Designing a minibinder against a UPF0033 domain protein

A phenylalanine stands out at this site, in a helical patch of proline, isoleucine, valine and leucine, beside a second helix rich in serine. The target is a UPF0033 domain-containing protein from Alphaproteobacteria, possibly just one domain of it. Every structure and outcome here is a computer prediction, and none comes from an assay.

Target sequence: MKNKNSEPKYFLDITKEVCPITFVRVRLQIEKMSPNEILEVLLQGEEPMSSILSSVEELGHTILSVDLDPPSDKVSPPIYRALIKSQAKGKDN

Starting binder, 90 residues: SEPSKLMRKFEKAFIVLMKKLARYKKKGGKVDEETFEKFTDAALRKVGDFDEKQRKEFKELARRNYDPFLEVVEENPDEILKLDDDEEEN

This is the structural model for those sequences.
């Protein structure tokens, strides 16, 4: 029974796109978000998923979860559903 | 990991490329394949530390995505210019 702050407000399906367009679209969507808002993103392929989520974390945002969608590997390459919480962008001393 | 280091450099170069395209279009420029390739080369030089194989790989990725890159730039010019510009920005 956890808090419900992980409800996504935005959704981005980039399963039809390839790197680097996928990376760019995720960055642009997060740029439009306020702190603590959550983006649900669909990504296809382990390499694009890992690369994009690593980039997002280095920018300071939080990866809340990553799950297969559907929950099996019947889709090839597999599709992942990731929840990303944006963090405040202010950098002060 | 080592693959994420190269991918990070590619990501930086793609952002630089997108910004160059956005600025060019805001000044009334029309992007053709020659201009796109010149901006791609400039982005690689600005980020630096690419070997010849990596430069070829990046240029191939950029070329394959010519049309969708231009579409994103045309639809989001101001948003692209906001990426990574908080220190050199007004």
């Amino acid at each position: 029974m956890k808090n419900k702050n992980s409800e996504p407000k935005y959704f981005l399906d980039i399963t039809k796109e390839v790197c680097p367009i996928t990376f760019v679209r995720v960055r642009l969507q997060i740029e439009k978000m306020s702190p603590n808002e959550i983006l649900e993103v669909l990504l296809q392929g382990e390499e694009p998923m890992s690369s994009i989520l690593s980039s997002v974390e280095e920018l300071g945002h939080t990866i809340l979860s990553v799950d297969l969608d559907p929950p099996s590997d019947k889709v090839s390459p597999p599709i992942y559903r990731a929840l990303i919480k944006s963090q405040a962008k202010g950098k002060d001393n | 990991s080592e693959p994420s280091k190269l991918m990070r450099k590619f990501e930086k170069a793609f952002i630089v490329l997108m910004k160059k395209l956005a600025r060019y279009k805001k000044k009334g420029g029309k992007v053709d394949e020659e201009t796109f390739e010149k901006f791609t080369d400039a982005a690689l030089r600005k980020v630096g530390d690419f070997d010849e194989k990596q430069r070829k790989e990046f240029k191939e990725l950029a070329r394959r995505n010519y049309d969708p890159f231009l579409e994103v730039v045309e639809e989001n010019p101001d948003e692209i210019l906001k990426l990574d510009d908080d220190e050199e920005e007004n």

That phenylalanine is the target's F23, and the binder's first helix lays E11 and I15 against it. The binder's third helix covers target P20 and I21, while its fourth helix and nearby loops reach L28. Edits are always to the binder, and each mutant is compared with the parent, the best design so far.

The first mutant is S4->A, in helix 1, where the serine only grazes target S54. It is predicted to be neutral. Alanine makes no lasting contact, and there was apparently little to lose.

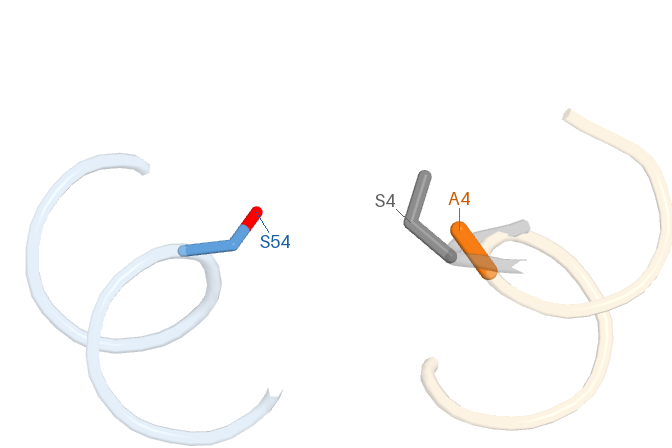
S4->A near target S54, with the old side chain in gray, the new one in orange and target residues in blue. In every panel, a dashed line is a polar contact in that particular model; some don't hold up in repeat predictions, and the text doesn't count them.

F14->N replaces a helix 1 ring that rests on target P20. The prediction is deleterious. Asparagine still meets P20 and hydrogen-bonds to its backbone, but binder P68 loses target I21. A polar amide may be a poor fit beside this nonpolar patch.

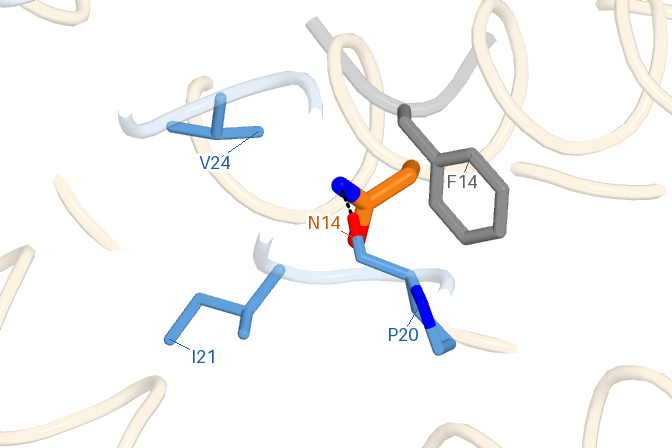
F14->N with target P20, I21 and V24.

N76->A + L83->D changes two loop residues: N76 lies on target L28, and L83 on R27, L28 and E31. Together they are predicted to be deleterious. Binder I15 picks up R27, but alanine lets go of L28 and aspartate puts a negative charge near E31. Lost packing or repulsion could each be responsible.

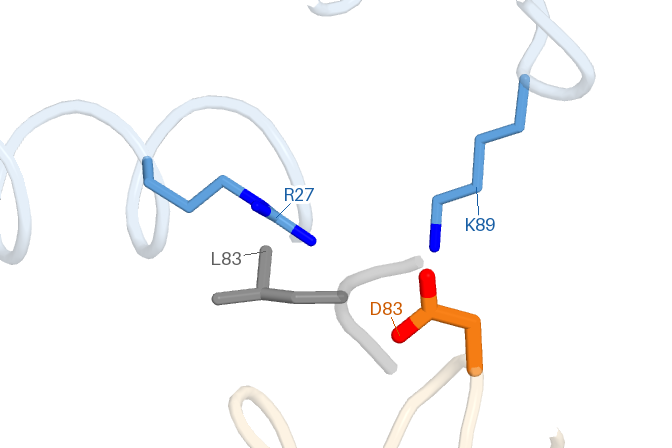
L83->D with target R27 and K89, the old binder overlaid on the new pose.

In E11->R + N76->R, the glutamate being replaced sits against target F23 and hydrogen-bonds to S55, while the asparagine touches L28. This mutant is predicted to be strongly deleterious. It yields no reliable bound structure, so contacts cannot show which arginine is the trouble.

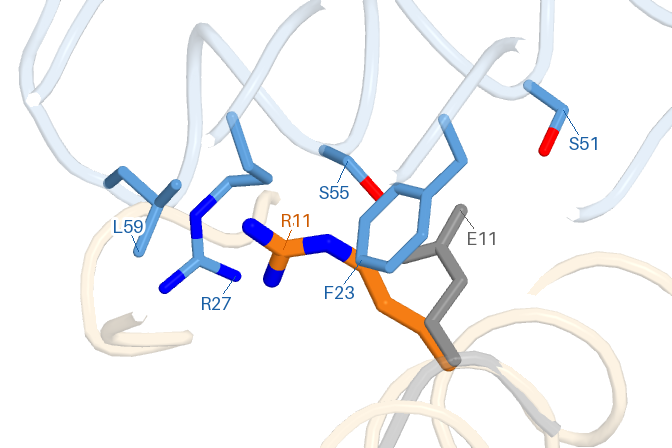
E11->R overlaid on the parent's pose, with target F23, R27, S51, S55 and L59.

F69->H swaps the helix 3 ring that covers target P20 and I21. The predicted effect is severely deleterious. No trustworthy pose emerges, but a reasonable guess is that this hydrophobic spot resents the more polar imidazole.

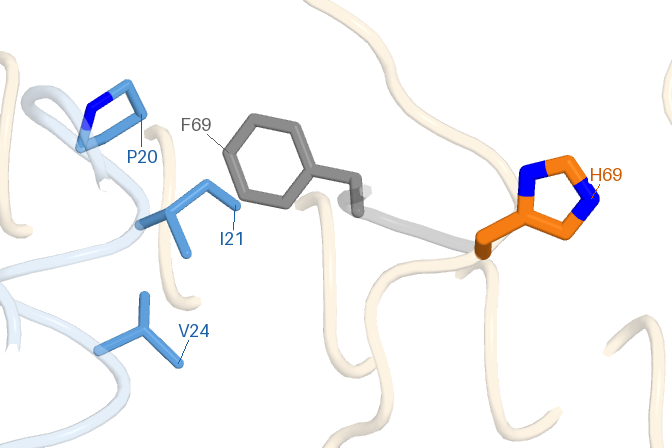
F69->H overlaid on the parent's pose, with target P20, I21 and V24.

Also in helix 3, L61->K alters a leucine that just brushes target C19. It comes out neutral in the prediction. Lysine finds no steady partner, suggesting that this position is peripheral.

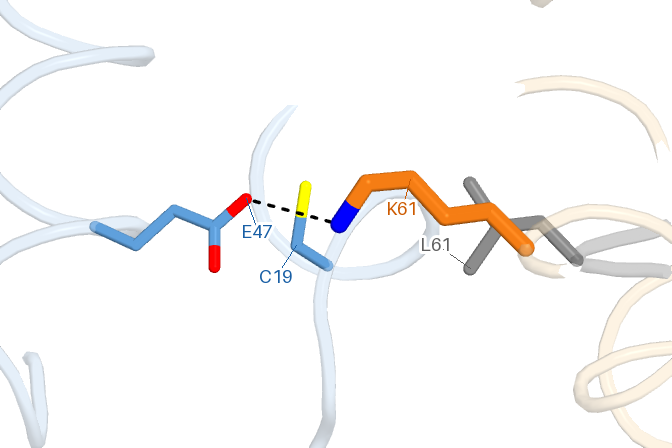
L61->K with target C19 and E47.

L83->I reshapes the loop leucine lying across target R27, L28 and E31. The edit is predicted to be neutral. Isoleucine keeps R27 and E31 but not L28, and binder N76 gains a hydrogen bond to K32. One hydrophobic side chain seems to do as well as the other.

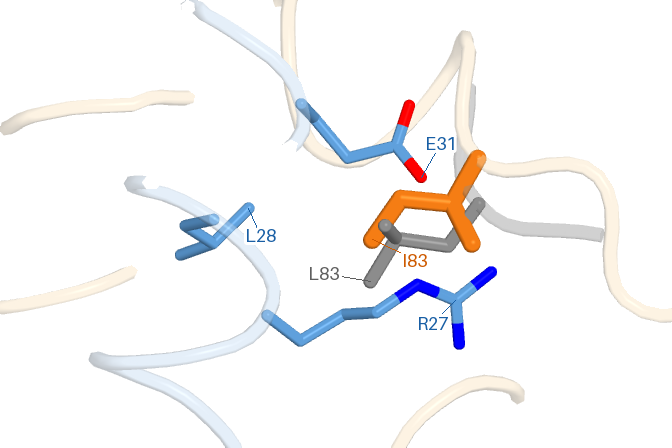
L83->I with target R27, L28 and E31.

F14->G + P68->T removes the ring on target P20 and replaces the helix 3 proline on I21. The pair is predicted to be highly beneficial and becomes the parent. Glycine scarcely reaches P20 and V24, and threonine keeps I21. The new contacts lie toward the start of helix 1, where binder P3 and M7 meet target E47 and R8 forms a backbone hydrogen bond with S51. Removing the ring may let that helix settle closer, which asparagine perhaps could not do. Losing the proline may also relax helix 3, and the credit cannot be divided.

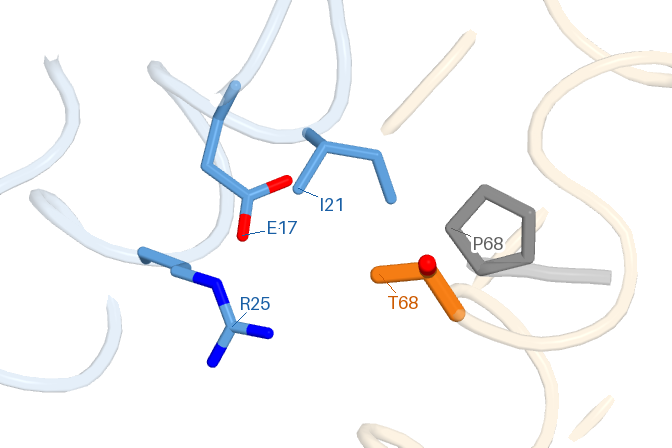
P68->T with target E17, I21 and R25.

S4->V revisits a serine that now lightly touches target E47, S50 and S51. Valine is predicted to be beneficial and is carried forward. It packs against those same residues, and binder R8 gains a hydrogen bond to S55. The branched side chain probably fills space that serine, and earlier alanine, were too small to occupy, though alanine was tried on a different parent.

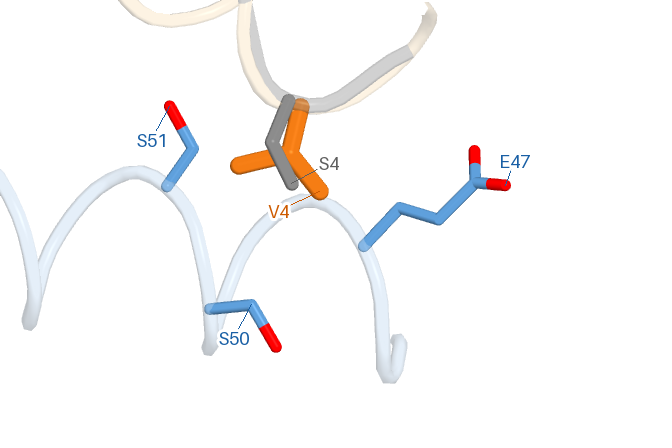
S4->V with target E47, S50 and S51.

V4->K + N76->Y replaces that valine on target E47, S50 and S51, along with the asparagine that touches L28 and now hydrogen-bonds to K32. The combination is predicted to be deleterious. Lysine hydrogen-bonds to S50 and S54 and packs against S50 and S51, but leaves E47. Tyrosine keeps L28 without the K32 bond, and binder R8 loses its bond to S55. The new polar contacts apparently fail to cover the losses, and either edit may be to blame.

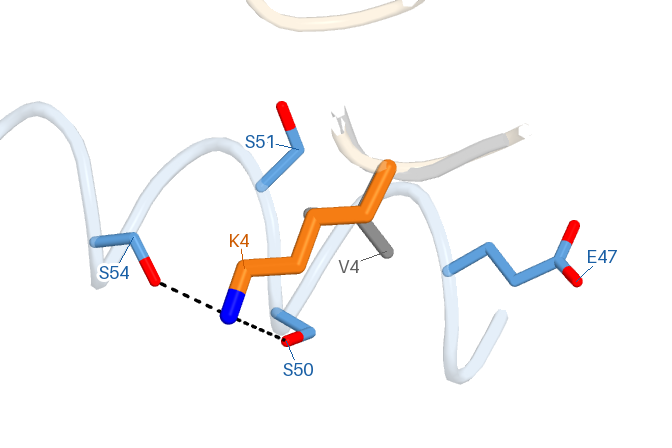
V4->K with target E47, S50, S51 and S54.

Next is R8->T + F69->V. The arginine lies along target S51 and S54, hydrogen-bonds to S55 and forms a salt bridge with E58, and the phenylalanine covers P20 and I21. A neutral result is predicted. Threonine bonds only to S51 and valine holds only I21, while binder F10 loses C19 and binder F58 loses P20. The contacts do not explain this tolerance. Still, the salt bridge looks dispensable, and the contrast with histidine hints that position 69 needs nonpolar character more than a ring.

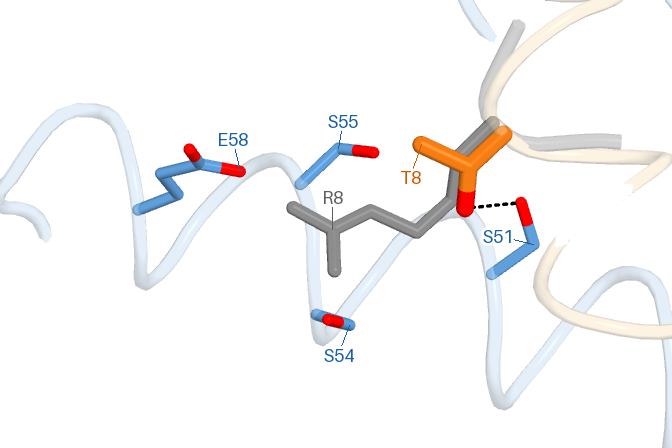
R8->T with target S51, S54, S55 and E58.

M7->V shortens a helix 1 side chain that spans target E47, P48 and S51. This lone edit is predicted to be strongly deleterious. Valine retains only S51, and binder N65 slips off I21. Methionine's length and flexibility probably give it a reach that valine cannot match.

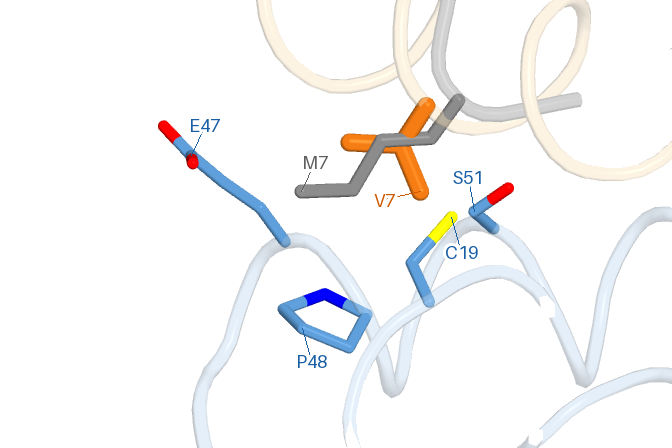
M7->V with target C19, E47, P48 and S51.

With E11->R + L61->M, the glutamate in question now packs against target F23, S51 and I52 and hydrogen-bonds to S51, S55 and the I52 backbone. The leucine merely skims V18 and C19. The prediction is heavily deleterious. Methionine packs on V18 and P20, and binder V72 gains I21, but arginine keeps only F23 and S55. Binder V4 also loses E47 and S50, and R8 its backbone bond to S51. Both mutants containing R11 fare badly, so arginine may be dislodging helix 1, although it is never tested alone.

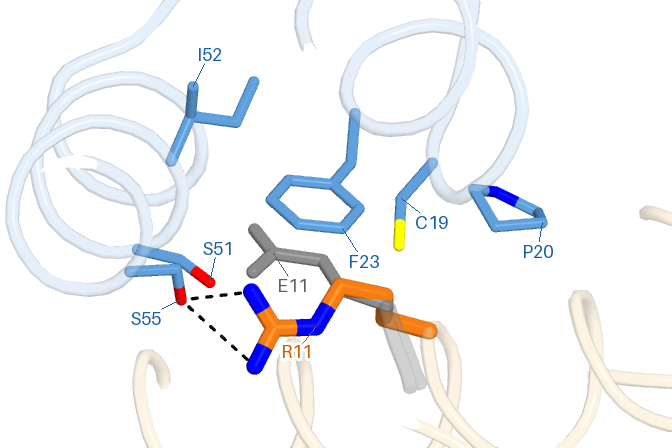
E11->R with target C19, P20, F23, S51, I52 and S55.

R8->M + N65->Q changes the arginine that runs along target S51, S54, S55 and E58, plus a helix 3 asparagine resting on I21. Predicted to be beneficial, this mutant takes over as the parent. Methionine keeps the backbone bond to S51 and packs against S51, S54 and E58, while binder K12 takes up the E58 salt bridge. Glutamine holds I21, adds V18 and hydrogen-bonds to the C19 backbone, presumably thanks to its extra carbon. Binder P3 leaves E47. Either edit, or both, could account for the gain.

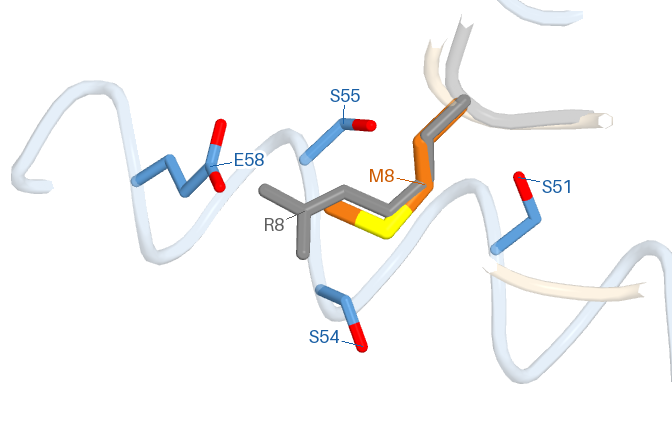
R8->M with target S51, S54, S55 and E58.

M8->K + E11->N replaces the methionine on target S51, S54 and E58 and the glutamate nestled among F23, S51, I52 and S55. The two are predicted to be neutral overall. Lysine hydrogen-bonds to S54 and pairs with E58 in place of binder K12, and asparagine keeps F23 and a bond to S51. Binder Q65 loses V18, but P3, M7 and E79 pick up target E47, C19 and K32, respectively. Gains and losses may cancel, and a negative charge at position 11 does not appear essential.

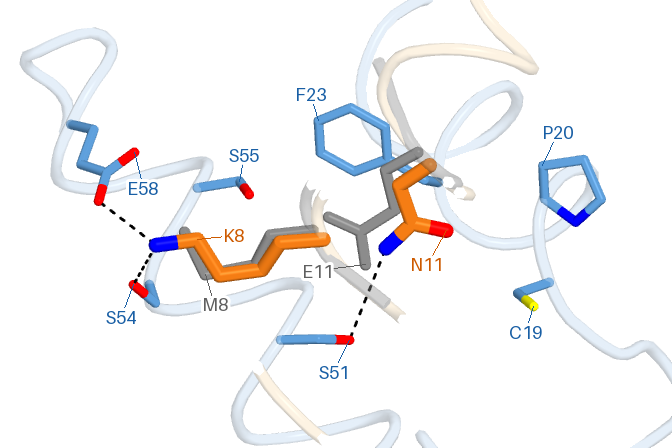
M8->K + E11->N with target C19, P20, F23, S51, S54, S55 and E58.

F58->R + D84->E alters a helix 3 ring on target P20 and a loop aspartate at the edge of R27. Here the prediction is neutral. Arginine has no stable contact, while E84 makes a backbone hydrogen bond with R27. Binder M7 gains C19 and F10 moves onto P20, perhaps standing in for the missing ring.

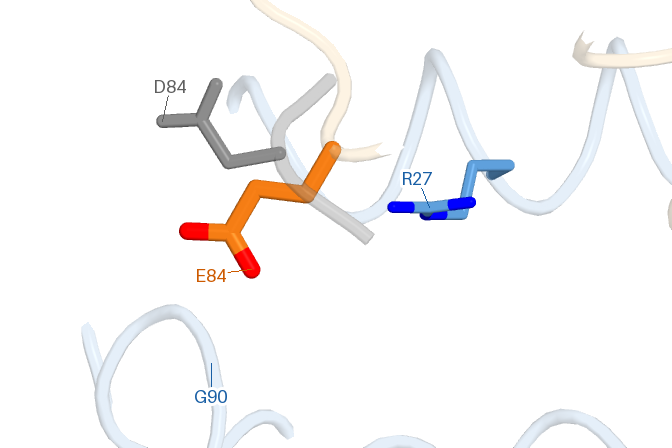
D84->E with target R27 and G90.

The best design overall carries S4->V + R8->M + F14->G + N65->Q + P68->T. It is predicted to be far better than the start, with a confidently modelled interface.

Final binder: SEPVKLMMKFEKAGIVLMKKLARYKKKGGKVDEETFEKFTDAALRKVGDFDEKQRKEFKELARRQYDTFLEVVEENPDEILKLDDDEEEN

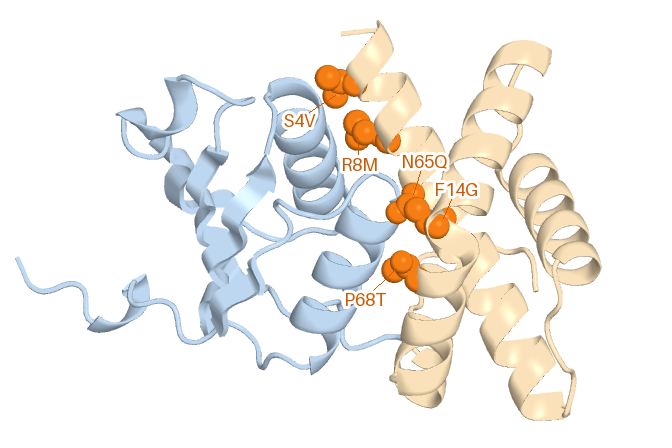
The final complex, with the target in pale blue, the binder in pale orange and side chains that differ from the start as orange spheres.

For this target, the predictions favor a first helix fitted closely against E47 through E58. That means a compact hydrophobic side chain at binder position 4, a long, flexible one at 7, and glutamate or possibly asparagine at 11, between target F23 and the serines. Position 8 accepts varied chemistry, with methionine in the best design and K12 pairing with target E58.

Around target V18 through I21, they favor a nonpolar residue at binder position 69, along with G14, T68 and Q65, each supported only as part of a pair. Near target L28, keeping N76, I80 and leucine or isoleucine at 83 is the cautious choice. The clearest things to avoid are valine at 7, histidine at 69 and asparagine at 14. Arginine at 11, lysine at 4 and aspartate at 83 are also suspect, though each appears only alongside another edit.